# Shaping a minibinder for an archaeal helix-turn-helix protein

The target, from a putative archaeal HTH-type transcriptional regulatory protein: MDTTIDVAIKLEELFGQELIKPVEILEPAAPVSREGGRIDDKVLSHLADIGFDVFPTAQSPFNAITQKEDLVVLTGVGKFSSTMLKKARLMSSLSIVTKTFSAVIVDGESKVERVEETAVIESRELERIGKTSEFADLMSEKQDK

The starting 92-residue minibinder: GKLKIIINFEPDPKKLSDRQFQLVSIILKLVRSVVRNLVKKIADMEKKGESDDEIKKVVDTYEKLMEMLSPLFNSDPFGNGVTFDFKFEYIN

Predicted starting complex, target first:
């Protein structure tokens, strides 16, 4: 039984053409819009400043989805703690099944560089980053360890 | 076996702002990736002769993981006016 073909047909029927539009940068030269939402967190604001589109959330194991072109990162912000480690493992599981990336930005010193597939990045490491490509390189470096 | 996918999405996509549409497009790409991964996982489990109960547990696990995305539709740029629900059913 070919379940892959059945699934593909059903998805196209349910979503319609307008939902299938590719994800593009609609305002490639513009900064993050203040009308699109508020970014109260200093770390998330910095990610927006270096070029990410940031979509905050209040009630997930992560604090935002951050996105630049095809790079999609489940993004957590917090203190290094046992609670943060539990959230990082959930974020890792989600990123694996969705084929996205996962990172937590921690305040202060981190005792680990990764939790499963979730990169652990210190806020001071983030402060040295000015471009989205530099963030992607740092995240990949942490995940290779 | 077959994987049946039921998805409910409101509001009408024609009424979304560009930023709302961007987030929706991201989420739909994630859903597509999850569905492809799950179908492959089920096929591999069937080839190994794993039971329908074990396959249903995997389907339930993937569904629960995807439920972690639902709060995005209660946050900026959507606020509280979006419904996005889905369900996976394994049919043997």
């Amino acid at each position: 039984m070919d379940t892959t073909i059945d699934v593909a047909i059903k998805l196209e029927e349910l979503f319609g053409q307008e939902l299938i539009k590719p994800v593009e940068i609609l305002e490639p030269a513009a900064p993050v819009s203040r009308e699109g939402g508020r970014i109260d967190d200093k770390v998330l604001s910095h990610l927006a400043d270096i070029g990410f589109d940031v979509f905050p959330t209040a009630q997930s194991p992560f604090n935002a989805i951050t996105q630049k072109e095809d790079l999609v990162v489940l993004t957590g912000v917090g203190k290094f703690s046992s609670t943060m480690l539990k959230k990082a493992r959930l974020m890792s599981s989600l990123s694996i099944v969705t084929k996205t990336f996962s990172a937590v930005i921690v305040d202060g010193e981190s005792k680990v560089e990764r939790v499963e597939e979730t990169a652990v990045i210190e806020s001071r490491e983030l402060e040295r980053i000015g471009k989205t490509s530099e963030f992607a390189d740092l995240m990949s470096e942490k995940q290779d360890k | 076996g077959k994987l049946k996918i039921i998805i409910n999405f409101e509001p009408d996509p024609k009424k979304l702002s560009d930023r709302q549409f961007q987030l929706v497009s991201i989420i739909l790409k994630l859903v597509r990736s999850v569905v492809r991964n799950l179908v492959k996982k089920i096929a591999d489990m069937e080839k190994k002769g794993e039971s329908d109960d074990e396959i249903k547990k995997v389907v339930d696990t993937y569904e629960k993981l995807m439920e972690m995305l639902s709060p995005l539709f209660n946050s900026d740029p959507f606020g509280n006016g979006v419904t996005f629900d889905f369900k996976f059913e394994y049919i043997n």

The site spans a target strand region bearing Asp53, Phe55, Ile65 and Gln67, a loop around Thr57, and a helix bearing Leu90, Leu94, Val97 and Thr98. The binder faces it mainly with two helices.

All structures and binding effects here come from computation, not from experiment. Each variant is compared with the parent, the best design so far, which stays in place unless a variant improves on it. Substitutions are always in the binder, and target residues are identified as such.

## Strand 1 and helix 2

Is the p.Gly1Ala + p.Pro13Arg + p.Val39Ala + p.Leu65Asp variant predicted to be the better binder? No, it is predicted to be far worse, with no reliable placement on the target. In the parent, Gly1 grazes the target's N-terminus, Val39 rests on target Thr3 and Thr4, and Pro13 on target Leu19. Leu65, in helix 2, covers target Ser93 and Val97. Burying a charged aspartate there is probably costly, though any of the substitutions could contribute.

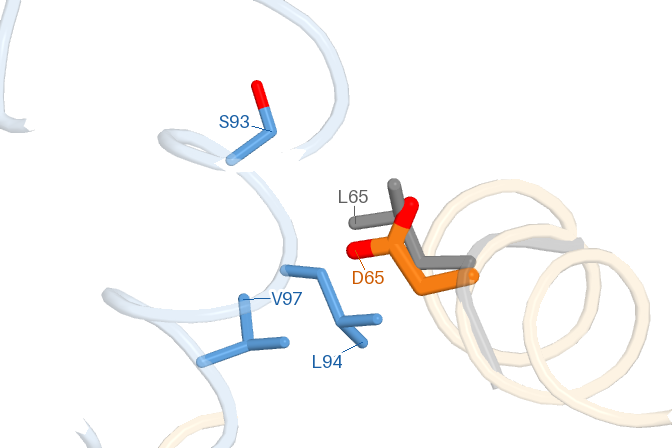
p.Leu65Asp overlaid on the parent's pose near target Ser93, Leu94 and Val97, with the old side chain gray, the new one orange and target residues blue. Throughout, dashed lines are the polar contacts of just the one model drawn; the text follows the consensus of the predictions, so the two can differ.

How does predicted binding shift, if at all, with p.Ile5Val? It shifts sharply downward, and no dependable pose emerges. Ile5, in strand 1, lies against target Val7. Valine is only one carbon smaller, so that contact hardly explains the size of the loss; the binder's own core may depend on isoleucine.

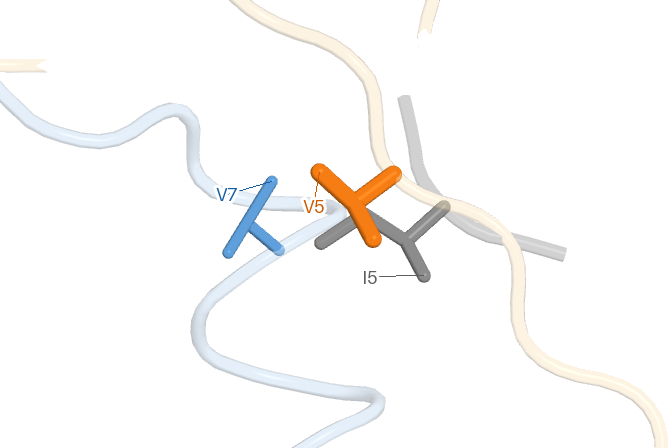
p.Ile5Val beside target Val7.

Does p.Pro11Val reduce the binder's predicted hold on the target? No, the modelled hold becomes firmer, and this variant becomes the parent. Neither residue touches the target consistently, but valine suits a strand better than proline and may act through the backbone. As the binder repositions, Arg19 gains a salt bridge to target Asp53, Ile26 reaches target Ile65, and Arg32 meets target Phe15. Hydrogen bonds from Gln22 to target Gln67 and from Asn37 to the target Val97 backbone are lost.

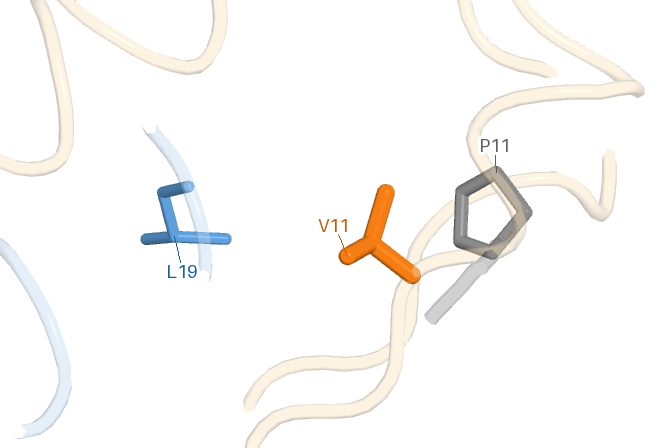
p.Pro11Val with target Leu19.

Would ordering p.Ile5Lys + p.Leu69Val be expected to give a better binder? No, a far worse one is predicted, without a trustworthy pose. Lysine puts a charge where Ile5 meets target Val7, while valine shortens the helix 2 side chain resting on target Leu94. Either could hurt, though position 5 has already proved sensitive on its own.

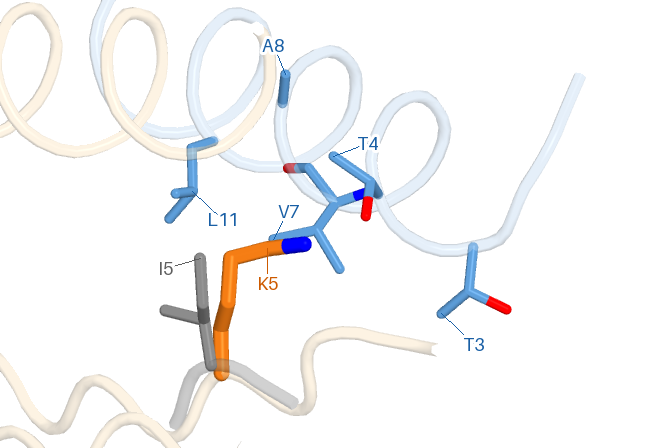
p.Ile5Lys overlaid on the parent's pose near target Val7, Ala8 and Leu11.

## Helix 1 and the Asp53–Phe55 strand

Better, worse or tie: which prediction fits p.Arg19Phe + p.Phe21Asp + p.Pro71Thr + p.Leu72Ser? Worse, by a wide margin, and the pose is uncertain. In the parent, Arg19 pairs with target Asp53, hydrogen bonds to the target Val54 backbone and lies on target Phe55. Phenylalanine cannot supply those polar bonds. The variant also makes nonpolar positions polar: Phe21 at target Lys21, Leu72 at target Thr57 and Phe62, and Pro71 near target Gln59. The blame cannot be divided.

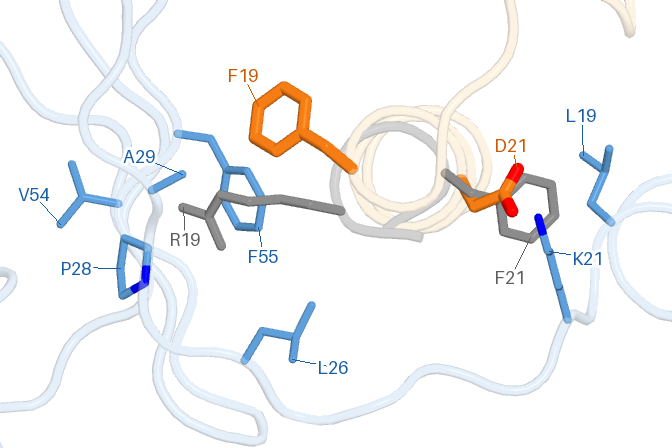
p.Arg19Phe + p.Phe21Asp overlaid on the parent's pose near target Lys21, Val54 and Phe55.

Is p.Gln22Val + p.Val31Arg + p.Arg32Leu + p.Val34Thr predicted to outperform the parent? No, it comes out far worse, with no convincing bound position. Valine cannot reproduce Gln22's hydrogen bond to target Asp53. Further along helix 1, Val31 and Arg32 both contact target Phe15, and Val34 contacts target Val97. Moving the charge and adding a hydroxyl may disturb these nonpolar contacts too.

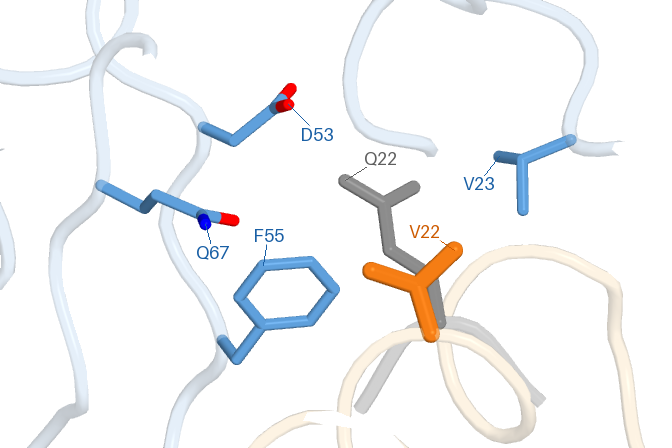
p.Gln22Val overlaid on the parent's pose near target Asp53, Phe55 and Gln67.

Which way, if any, does modelled binding move with p.Gln22Phe + p.Val35Thr? It moves steeply downward, again leaving the placement unresolved. A phenyl ring might cover target Phe55, but it offers target Asp53 no hydrogen bond. Threonine also brings polarity to Val35's contact with target Leu11. Both are plausible liabilities.

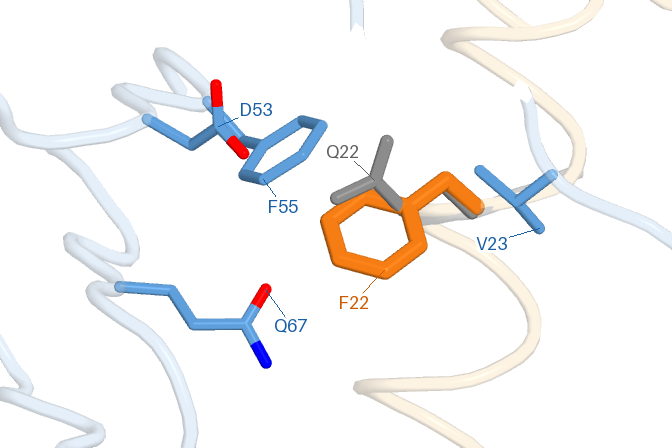
p.Gln22Phe overlaid on the parent's pose near target Asp53, Phe55 and Gln67.

Does p.Arg19Trp + p.Asp76Met loosen the computed hold? Yes, the predicted hold is greatly reduced. In an altered pose, Trp19 contacts target Pro31 and Phe55, and Met76, in a previously uninvolved loop position, reaches target Pro56 and Thr57. However, the salt bridge to target Asp53 and the bond to the target Val54 backbone disappear. Added nonpolar contact apparently cannot replace arginine's polar bonds, although its loss is not tested alone.

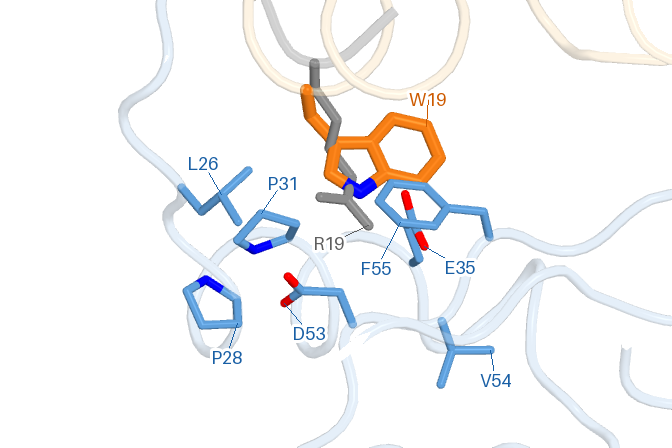
p.Arg19Trp near target Pro31, Asp53, Val54 and Phe55.

## Side chains along both helices

Would p.Phe21Trp + p.Ile26Val + p.Leu28Phe + p.Val39Ala be expected to deliver a better binder? No, a worse one is predicted. In helix 1, Ile26 spans target Phe55, Ile65 and Gln67, whereas the shorter valine keeps only target Ile65. Phe28 trades target Phe15 and Leu19 for target Val7, and positions 21 and 39 lose steady contact. The binder shifts and also gives up Arg36's salt bridge to target Glu12. Thinner packing probably contributes.

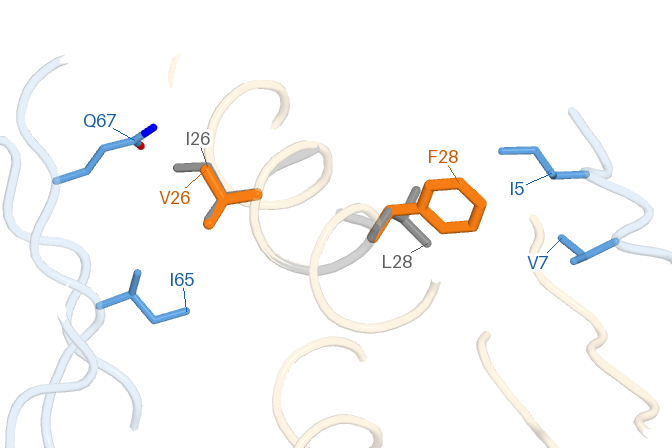
p.Ile26Val + p.Leu28Phe near target Ile5, Val7, Ile65 and Gln67, with the parent overlaid on the new pose.

Which tag suits the prediction for p.Leu3Val + p.Leu23Phe + p.Asn37Ser + p.Leu65Met: better, worse or tie? Tie. Met65 retains leucine's contacts with target Ser93, Leu94 and Val97, and Phe23 extends from target Phe55 to target Ile65. Meanwhile, Ser37 only brushes target Val97, Val3 loses a faint contact, and Ile26 leaves target Ile65. Gains and losses may cancel.

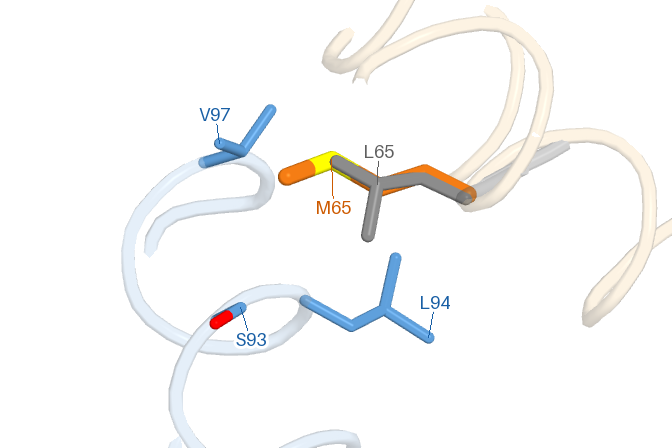
p.Leu65Met beside target Ser93, Leu94 and Val97, with the parent overlaid on the new pose.

Is p.Leu30Phe + p.Leu72Ile predicted to be the better binder? No, it is predicted to be far worse. Phe30, in helix 1, adds target Val72, Leu74 and Thr100 to leucine's contact with target Thr98, and Ile72 adds target Ser60. Yet the binder moves, pulling Ile26 off target Gln67, Arg32 off target Phe15 and Val35 off target Leu11. A rigid ring or a beta-branched residue may fit poorly, but the contacts do not clearly explain so large a drop.

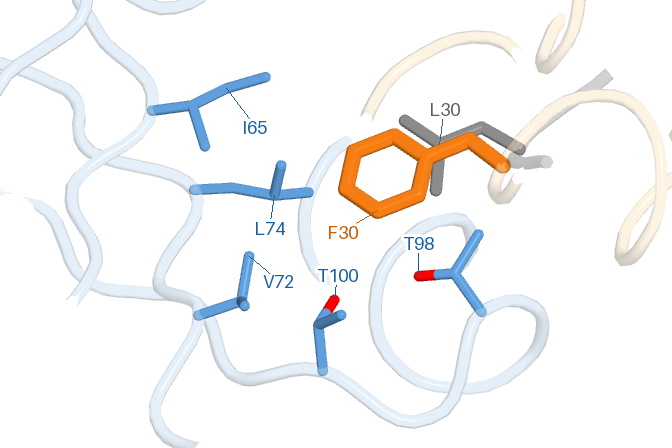
p.Leu30Phe among target Ile65, Val72, Leu74, Thr98 and Thr100.

## Helix 1 and neighbouring positions

How does predicted binding respond to p.Gln22Lys + p.Leu30Met? It shifts upward, making this the new parent. Lys22 turns the hydrogen bond with target Asp53 into a salt bridge, stays on target Phe55 and bonds to target Gln67. Its long stem and charged tip seem suited to this mixed surface. Flexible Met30 reaches target Thr100 as well as Thr98, while Ile26 exchanges target Ile65 for target Val72. Either substitution, or both, may provide the gain.

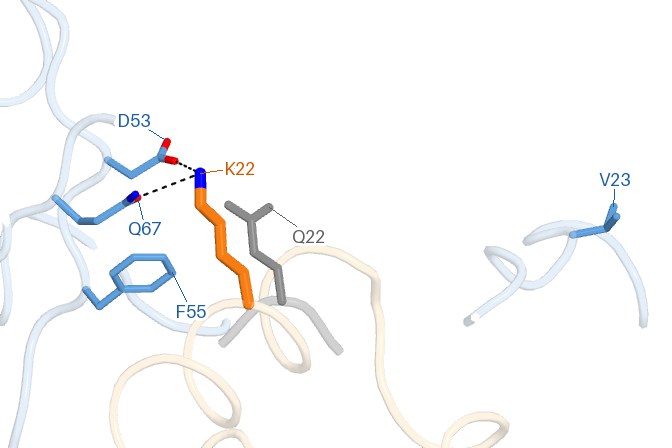
p.Gln22Lys beside target Asp53, Phe55 and Gln67.

Does p.Val39Ile weaken the modelled hold? No, the predicted hold is essentially unaffected, and the parent stays. Val39, in helix 1, now only skims target Ile5, and isoleucine finds no lasting contact in the shifted pose. The extra carbon seems to have little to engage.

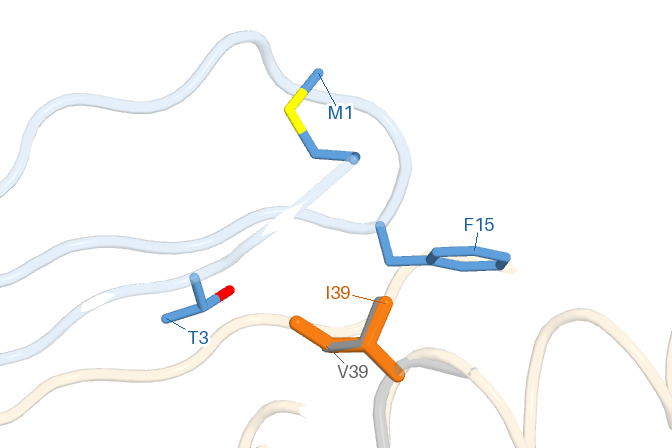
p.Val39Ile with target Met1, Thr3 and Phe15, the parent overlaid on the new pose.

Would ordering p.Ile7Phe + p.Lys22Phe be expected to yield a better binder? No, a worse one is predicted. Phe7, in strand 1, gains contact with target Leu11 and Leu14. Phe22 still touches target Phe55 and Gln67, but forfeits the salt bridge to target Asp53 and the hydrogen bond to target Gln67. Every variant with a nonpolar residue at 22 has fared worse, suggesting that polar bonding matters there.

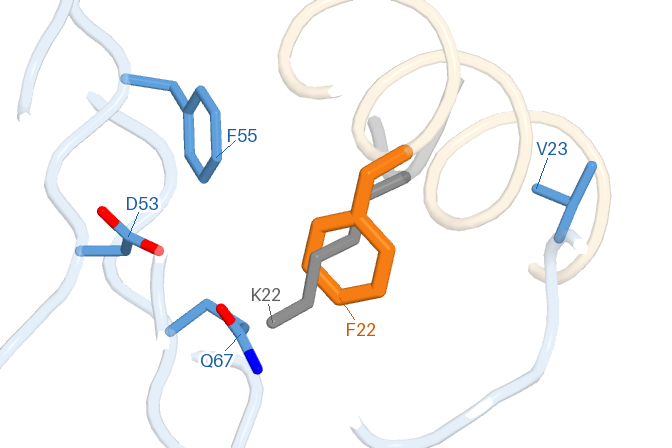
p.Lys22Phe beside target Asp53, Phe55 and Gln67.

Is the prediction for p.Phe9Thr + p.Leu23Phe + p.Val58Thr + p.Tyr62His better, worse or a tie? Better, and all four substitutions carry forward. Phe23 again covers target Phe55 and Ile65, a plausible benefit of its larger ring. Positions 9 and 58 have no consistent target contact before or after. His62 makes less contact with target Val97 than tyrosine does, and Ile26 leaves target Val72. Since Phe23 also appears in an earlier tie, it cannot take sole credit.

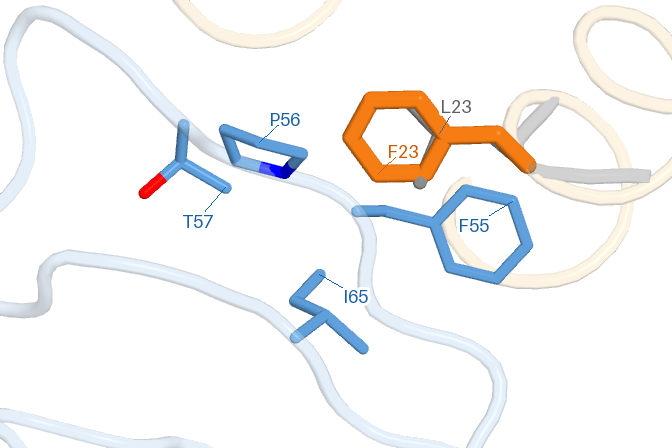
p.Leu23Phe near target Phe55, Thr57 and Ile65, with the parent overlaid on the new pose.

## Strand 1, the following loop and position 33

Is p.Lys2Glu + p.Pro13Glu predicted to beat the parent? No, it is predicted to be comparable and is not kept. Neither position has a steady target contact in the parent, and Glu13 gains none. The shifted pose brings Glu2 near target Asp6 and Glu46 near target Asp2. These like charges seem to cost little, perhaps because they remain exposed to water.

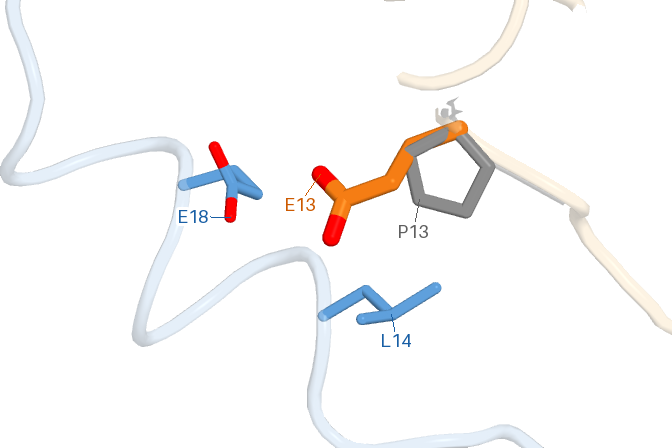
p.Pro13Glu with target Leu14 and Glu18, the parent overlaid on the new pose.

What happens to computed binding with p.Thr9Val + p.Ser33Asn? It does not shift appreciably, so the parent stays. Val9 picks up target Leu14. In helix 1, Asn33 keeps serine's contact with target Thr98, bonds to that residue's backbone and reaches target Lys99. The new hydrogen bond may merely replace one with water.

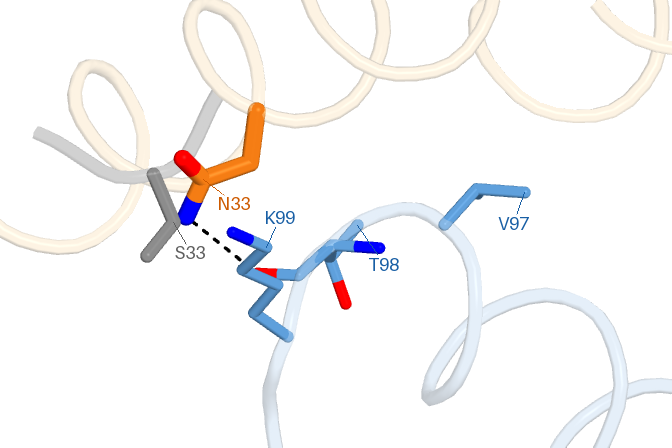
p.Ser33Asn beside target Val97, Thr98 and Lys99.

Does p.Lys4Ile + p.Ser33Asn reduce the predicted hold? No, the modelled hold is about the same, and the parent is retained. Ile4 just grazes target Asp6, where lysine has no regular contact. Asn33 repeats its bond to the target Thr98 backbone, again with no net benefit apparent.

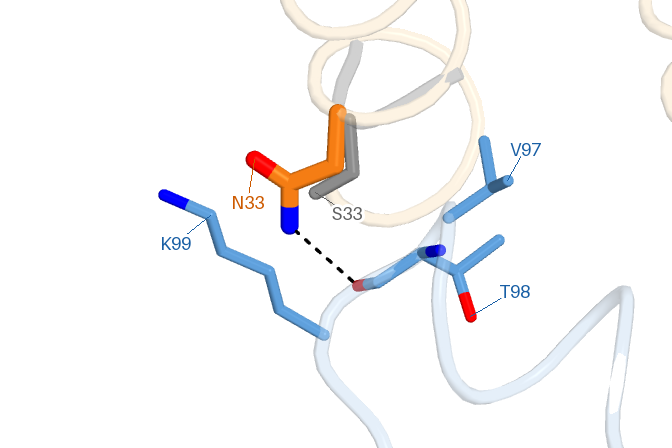
p.Ser33Asn beside target Val97, Thr98 and Lys99, with the parent overlaid on the new pose.

## The whole interface

The best design carries p.Phe9Thr + p.Pro11Val + p.Gln22Lys + p.Leu23Phe + p.Leu30Met + p.Val58Thr + p.Tyr62His. It is predicted to bind far better than the start, with a confidently modelled interface.

Its sequence: GKLKIIINTEVDPKKLSDRQFKFVSIILKMVRSVVRNLVKKIADMEKKGESDDEIKKTVDTHEKLMEMLSPLFNSDPFGNGVTFDFKFEYIN

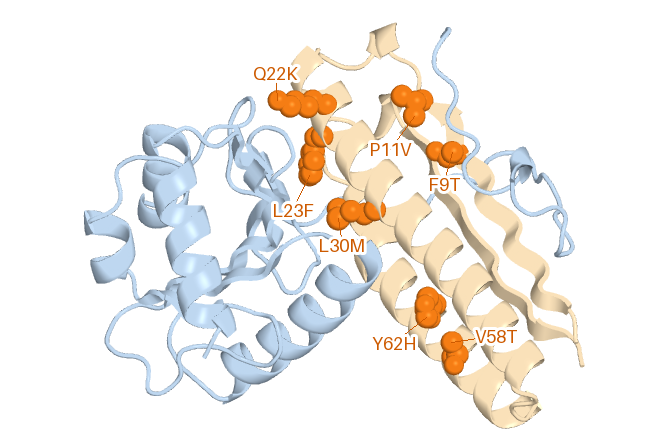
The final complex, with the target pale blue, the binder pale orange and side chains that differ from the start as orange spheres.

The predictions favor long, positively charged side chains at binder positions 19 and 22, pairing with target Asp53 while lying on target Phe55. Beside them, they favor substantial hydrophobic residues: Phe23 on target Phe55 and Ile65, and Ile26 on target Phe55 and Gln67. Flexible Met30 meets target Thr98 and Thr100, and Val34 meets target Val97.

Helix 2 supplies a nonpolar face, with leucine or methionine at 65 and Met68 and Leu69 around target Leu94, and Leu72 on target Thr57 and Phe62. Within strand 1, the predictions favor Ile5 and Val11, the only residues here supported by single substitutions.

The evidence on what to avoid comes mostly from combined changes. It argues against nonpolar residues at 19 or 22, a charge at 65, a shorter side chain at 26, and pairing Phe30 with Ile72. Extra contacts alone do not ensure better predicted binding, especially when they come at the expense of the bonds to target Asp53.